# Mutating a helical minibinder against a possible ring-cleaving dioxygenase

An arginine on a loop of the target stood out in the starting model, where acidic and hydrophobic side chains from two binder helices converged on it. The target was a possible ring-cleaving dioxygenase, perhaps a single domain of it, and the binder had 88 residues. Every structure and binding effect described here was predicted by computation, and none was measured.

Target sequence: MTQFGHDSQGRIIVHRLGHVAIRVQDMNRAKNFYQGLGLSLVWDATDWAYLRLANSNNGIALLSPEYKDAGPHFAFHFSTKEEIELIRLQFIDKGYEVGAIHDHRDGTSSFYLQDPESNWLEILYEPTEGIHSKLNPKLIQ

Starting binder: MKTADEIQKEISKEVDKMLDEFIEKHKNDPDYSKADMDNLLDELADYIKGTIEEYEEKGYLSPRSAKSTANFLLVQLRSQGPRDQAFL

Predicted structure:
């Protein structure tokens, strides 16, 4: 059976591992380590920080012990919202349980699921002006 | 009858509404603190859990669907708070 706009094989194909989120115990030690690898600190709050790789929009979220409830995850990023809508339907067709697509204030949209090993994944639409645009006023250049 | 997906979207929509109202109330509020957002997120987590329990008790969700639906909503909620705090 073909899904809308796809071949008969219906494969879900990801192209970009856009960010990972990891827990850290010592936020300053972690920030120093990753900045030492050349990442730029672009968001720095009490309970979490985001660092971006040089020359790309890919990054790492650092979650301090004060960051409640959300755990580690990794995210595949896409350039259109239509892509994540289709991918969500493909996951459903393959028998996976998936979260609903959520539209965020920064212009991104995403949904969550777990892989067969119970790791959290996020499937995210990132507009050109999304996470790294002036729509997020606390982003640090 | 409502599906698990429809129940999830309805709860997410109500949560978004409460977050929208909170942000509108507290933007430009000199007394706002991160603790106010943390308290709201805890209330919304309880709302999610309670509403899902109600749907499960009424037979609209199996125990497995109730667990997975709650998990998706709670993951979204906890990532939503930090993103929304950027607008305060």
């Amino acid at each position: 059976m073909t899904q809308f706009g796809h071949d008969s094989q219906g494969r879900i194909i990801v192209h970009r591992l856009g960010h990972v989120a990891i827990r850290v115990q010592d936020m300053n030690r972690a920030k120093n380590f990753y900045q030492g690898l050349g990442l730029s600190l672009v968001w720095d709050a009490t309970d979490w920080a985001y660092l971006r790789l040089a020359n790309s929009n890919n990054g790492i979220a650092l979650l301090s012990p004060e960051y409640k409830d959300a755990g580690p995850h990794f995210a595949f990023h896409f350039s259109t919202k239509e892509e994540i809508e289709l991918i969500r339907l493909q996951f459903i067709d393959k028998g996976y349980e998936v979260g609903a697509i959520h539209d965020h204030r920064d212009g991104t949209s995403s949904f969550y699921l777990q892989d067969p090993e119970s790791n959290w994944l996020e499937i995210l639409y990132e507009p050109t002006e999304g996470i790294h645009s002036k729509l997020n006023p606390k982003l640090i250049q | 009858m409502k599906t698990a997906d429809e129940i999830q979207k309805e709860i997410s929509k109500e949560v978004d509404k409460m977050l929208d109202e909170f942000i509108e109330k507290h933007k430009n509020d000199p007394d706002y603190s991160k603790a106010d957002m943390d308290n709201l997120l805890d209330e919304l987590a309880d709302y999610i859990k309670g509403t899902i329990e109600e749907y499960e008790e009424k037979g609209y969700l199996s125990p497995r669907s109730a667990k997975s639906t709650a998990n998706f909503l709670l993951v979204q909620l906890r990532s939503q708070g930090p993103r929304d705090q950027a607008f305060l």

That arginine was target R105. All mutations were in the binder, each made on the best design so far.

## F72A and A86Q

In helix 3, F72 lay against target E97, V98, G99, Y112 and W120, and A86 against target W43. With both mutations, predicted binding was far looser. No reliable pose emerged, though removing such a broadly engaged ring plausibly left a hollow.

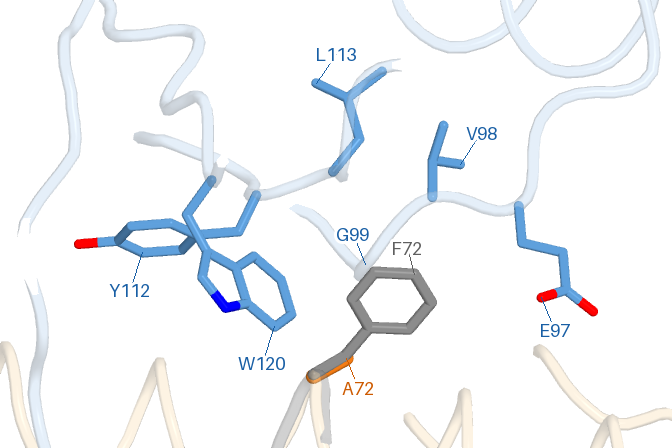
F72A overlaid on the earlier pose near target Y112 and W120, with the old side chain gray, the new one orange and target residues blue. Each close-up shows one of several predicted models, with close polar atoms joined by dashes; the text follows the consensus of the predictions, so the two can differ.

## D16F and F87W

D16 in helix 1 hydrogen-bonded to target H102, and F87 in helix 3 rested on target R105. The computed binding call was a loss. The binder's placement was uncertain, leaving the removed polar group and the added bulk as possible causes.

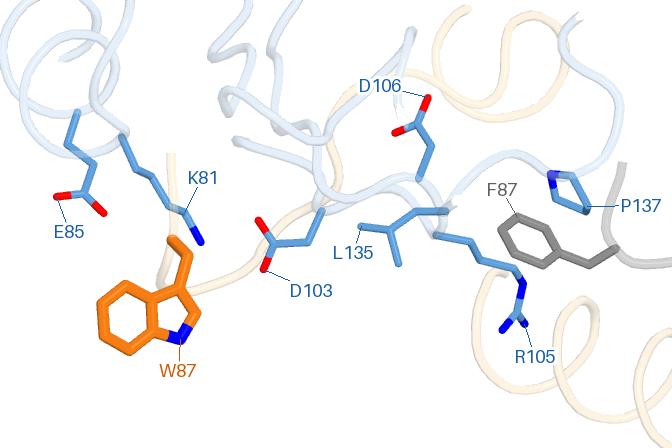
F87W overlaid on the earlier pose near target R105, D106 and L135.

## I23D and V75F

I23 in helix 1 touched target R105, while V75 in helix 3 sat against target Y112 and W120. The modelled complex was likely much looser than before. It had no dependable pose, but phenylalanine may have crowded the target's aromatic rings.

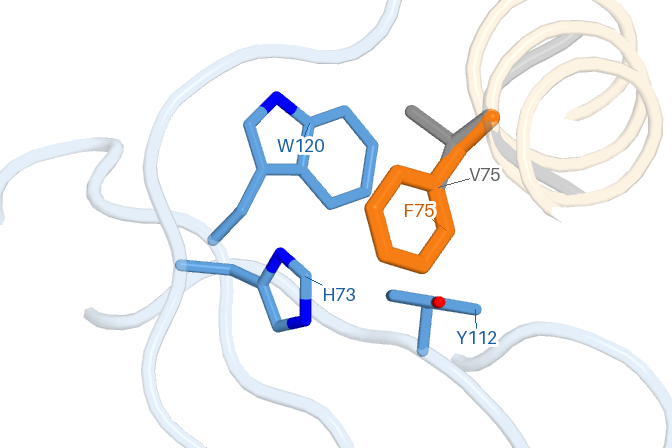
V75F overlaid on the earlier pose near target H73, Y112 and W120.

## Q8V and Q85N

Q8 in helix 1 lay along target G99 and A100, hydrogen-bonding to the latter's backbone; Q85 in helix 3 had no lasting contact. Introducing the pair gave much weaker predicted binding. The geometry was unresolved, although valine's side chain could not have made that hydrogen bond.

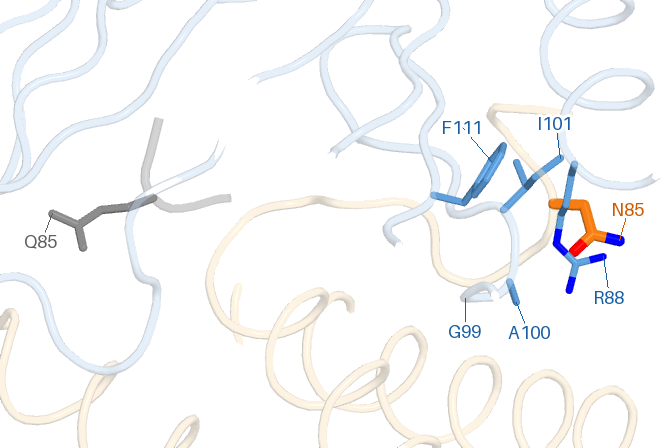
Q85N overlaid on the earlier pose, with target R88, G99 and A100.

## N71W and F87D

In helix 3, N71 touched target W120 and F87 touched target R105. The prediction for this mutant was a loss. Without a trustworthy pose, crowding by tryptophan could not be distinguished from loss of the phenyl ring.

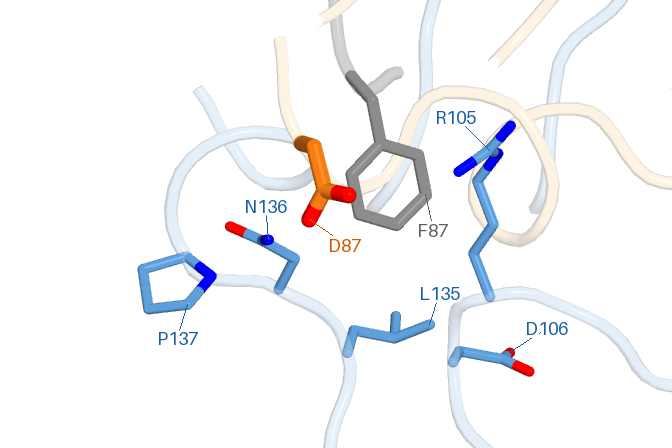
F87D with target R105, D106 and L135.

## Q8I and D16L

In helix 1, Q8 hydrogen-bonded to the backbone of target A100, and D16 to target H102. The complex was predicted to be far looser. No clear pose formed, perhaps because hydrocarbon side chains could not satisfy either polar partner.

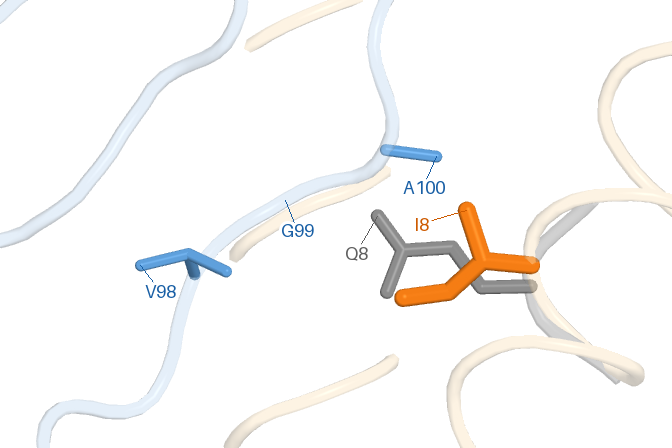
Q8I overlaid on the earlier pose near target V98, G99 and A100.

## Q8E and N71D

Q8 met target G99 and A100 from helix 1, and N71 met target W120 from helix 3. With these mutations, predicted binding was far tighter, and the mutant became the best design so far.

E8 kept the glutamine's contacts and added a hydrogen bond to target H102, while D71 stayed against W120. Binder D42 gained a salt bridge to target K68, and binder Q76 gained hydrogen bonds to target H104 and the S110 backbone. Binder D16 lost its hydrogen bond to target H102, and binder R83 its salt bridge to target E122. A carboxylate is a good partner for histidine, which may have helped, but neither mutation was tested alone.

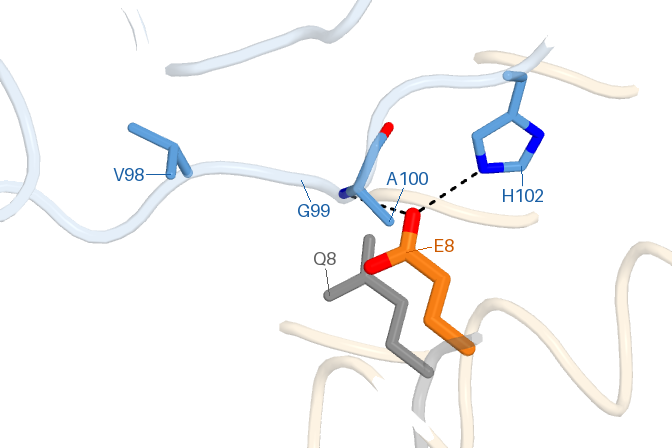
Q8E with target G99, A100 and H102.

## K34N and Q85A

K34 in helix 2 formed a salt bridge with target D47; Q85 in helix 3 had no regular partner. The computed call against the new best design was a loss. Both replacements touched target W43, which apparently did not repay the missing charge pair.

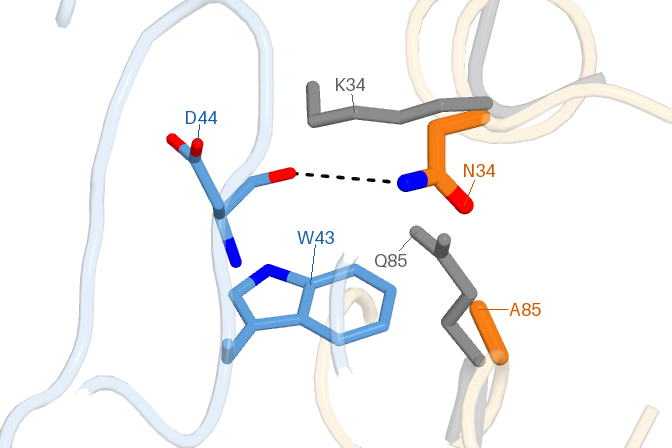
K34N and Q85A near target W43 and D44, with the old binder overlaid on the new pose.

## Y60E and F87Y

Loop residue Y60 made no persistent contact, whereas F87 now lay against target R105, K134 and L135. The modelled complex was about as tight as the best design so far, and the pair was not kept. E60 found no partner either. Y87 lost target L135 but hydrogen-bonded to the R105 backbone, possibly an even trade.

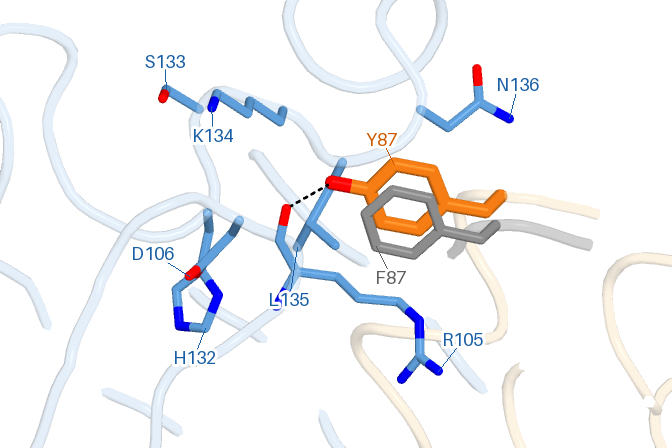
F87Y with target R105, K134 and L135.

## S62T and F87Y

S62, also in a loop, had no consistent partner, and F87 again started against target R105, K134 and L135. Introducing both left predicted binding roughly steady, so neither was retained. T62 remained unengaged, while Y87 lay on target R105 and hydrogen-bonded to the R105 and D106 backbones. Those bonds may have offset its reduced packing.

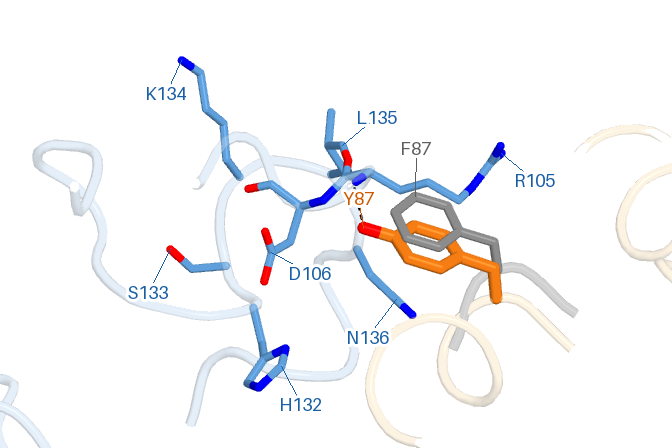
F87Y with target R105, D106 and K134.

## Q76E and F87N

Q76 in helix 3 touched target H102 and Y112 and hydrogen-bonded to H104 and the S110 backbone; F87 covered target R105, K134 and L135. The predicted result was a loss. E76 retained only the two histidines, and N87 merely grazed target R105. Glutamate lacks glutamine's hydrogen-bond donor, which may have mattered alongside the missing ring.

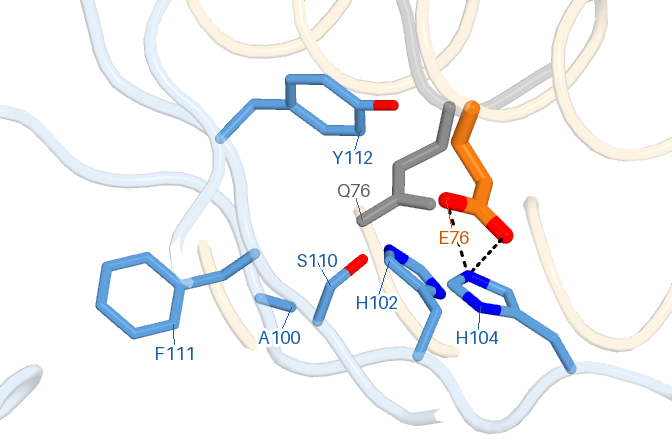
Q76E with target H102, H104, S110 and Y112.

## D20S and R83Q

D20 in helix 1 paired with target R105, while R83 in helix 3 paired with target D106 and leaned on W48. The computed complex was likely far looser. No pose was convincing, but neutralizing both salt bridges offered a reasonable explanation.

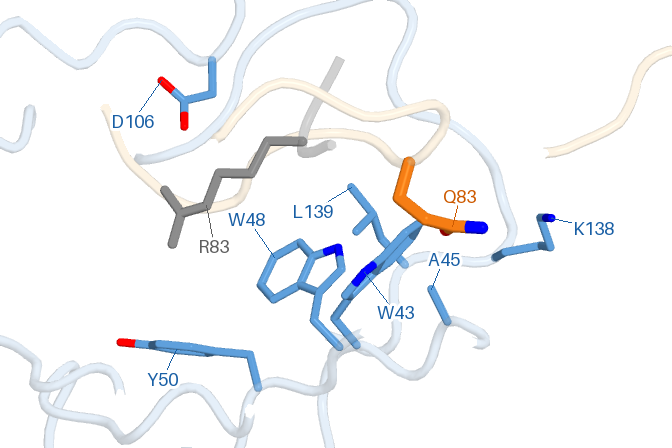
R83Q overlaid on the earlier pose near target W48 and D106.

## D71I and R78E

In helix 3, D71 touched target W120. R78 ran along target K68, D69 and A70, with a salt bridge to D69 and a backbone hydrogen bond to Y67. With both changed, predicted binding fell sharply. The pose was indeterminate, though E78 may have repelled target D69.

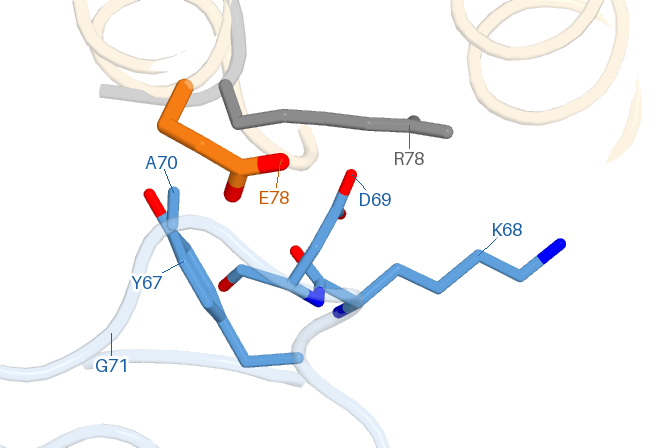
R78E overlaid on the earlier pose near target Y67, K68 and D69.

## Q76L and R78S

Q76 hydrogen-bonded to target H104 and S110, and R78 paired with target D69. The computed call was a large loss. L76 still touched target H102 and Y112 but made no hydrogen bonds, and S78 kept only the backbone bond to target Y67. A new salt bridge from binder D16 to target R105 apparently could not compensate.

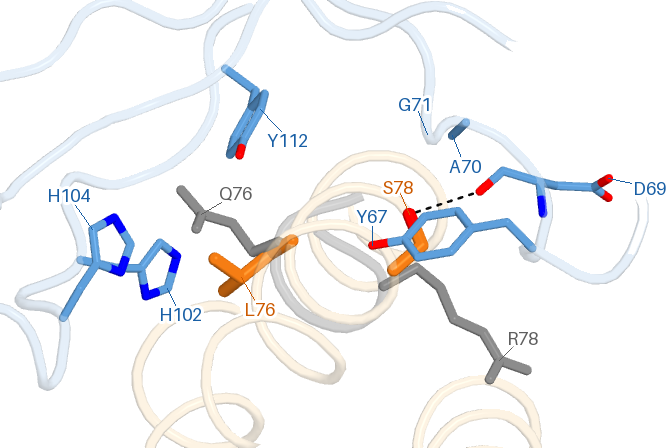
R78S and Q76L with target Y67, D69, H102 and Y112.

## Q76N and F87R

Q76 reached target H102, H104, S110 and Y112, and F87 rested on target R105, K134 and L135. The complex was expected to be much looser. The shorter N76 reached only the histidines, R87 placed positive charge beside target R105, and binder I23 lost contact with that arginine. Short reach and repulsion probably both contributed.

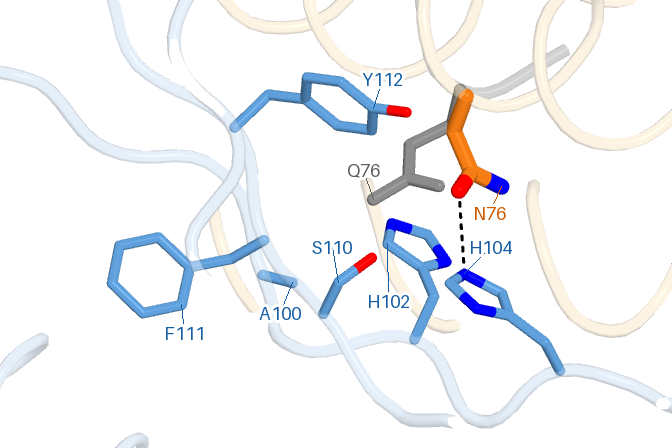
Q76N with target H102, H104, S110 and Y112.

## R64H and P82A

In helix 3, R64 only brushed target E97, and P82 sat against target W48 and Y67. Introducing the pair gave far tighter predicted binding, and both mutations were kept.

H64 hydrogen-bonded to target E97, and A82 stayed against target W48, adding a backbone hydrogen bond to it. Binder S79 exchanged its bond to target Y112 for a backbone bond to Y67. Binder R83 and Q85 gained hydrogen bonds to target H104 and D47, respectively, while binder F87 left target L135. Replacing proline frees a backbone amide and may have let the helix settle, although the two mutations' effects were not separated.

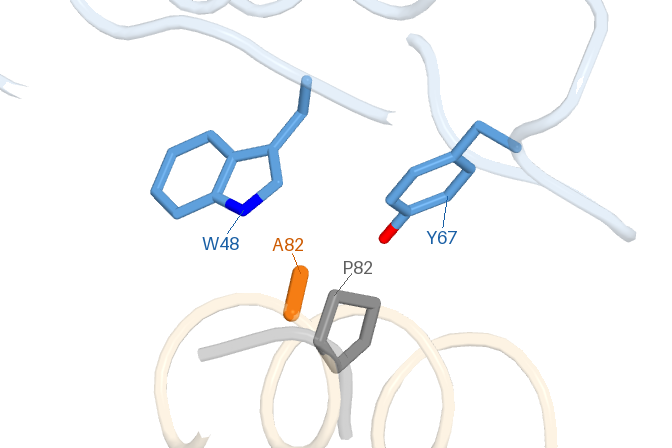
P82A with target W48 and Y67.

## The final design and what the target favored

The best design overall carried Q8E, R64H, N71D and P82A, and was predicted to bind far better than the start.

Final binder: MKTADEIEKEISKEVDKMLDEFIEKHKNDPDYSKADMDNLLDELADYIKGTIEEYEEKGYLSPHSAKSTADFLLVQLRSQGARDQAFL

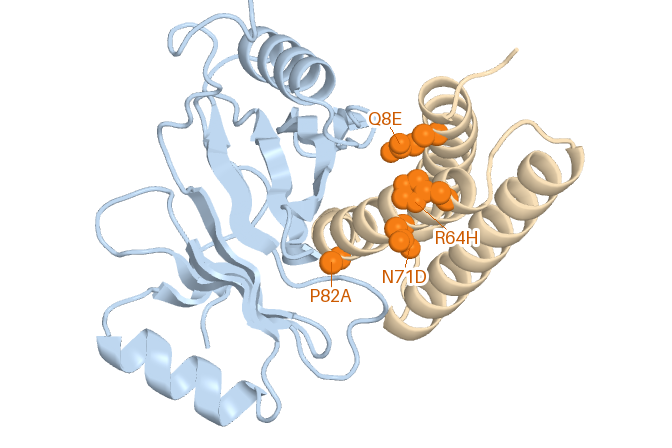
The final complex, with the target pale blue, the binder pale orange and the mutated side chains as orange spheres.

Helix 3 carried most of the modelled interface. Because mutations came in pairs, preferences at single positions remained inferences. The predictions favored aromatic F72 and compact V75 against target Y112 and W120, glutamine at 76 to reach both target H104 and S110, and phenylalanine or tyrosine at 87 against target R105. They also favored acidic residues together at binder 8 and 71, and histidine at 64 together with alanine at 82.

Around that core, the predictions favored complementary charges: binder D20 with target R105, and binder K34, R78 and R83 with target D47, D69 and D106, respectively. They argued against removing or reversing those charges, placing hydrophobic residues at binder 8, 16 or 71, shrinking 72, enlarging 75, or setting a positive side chain beside target R105.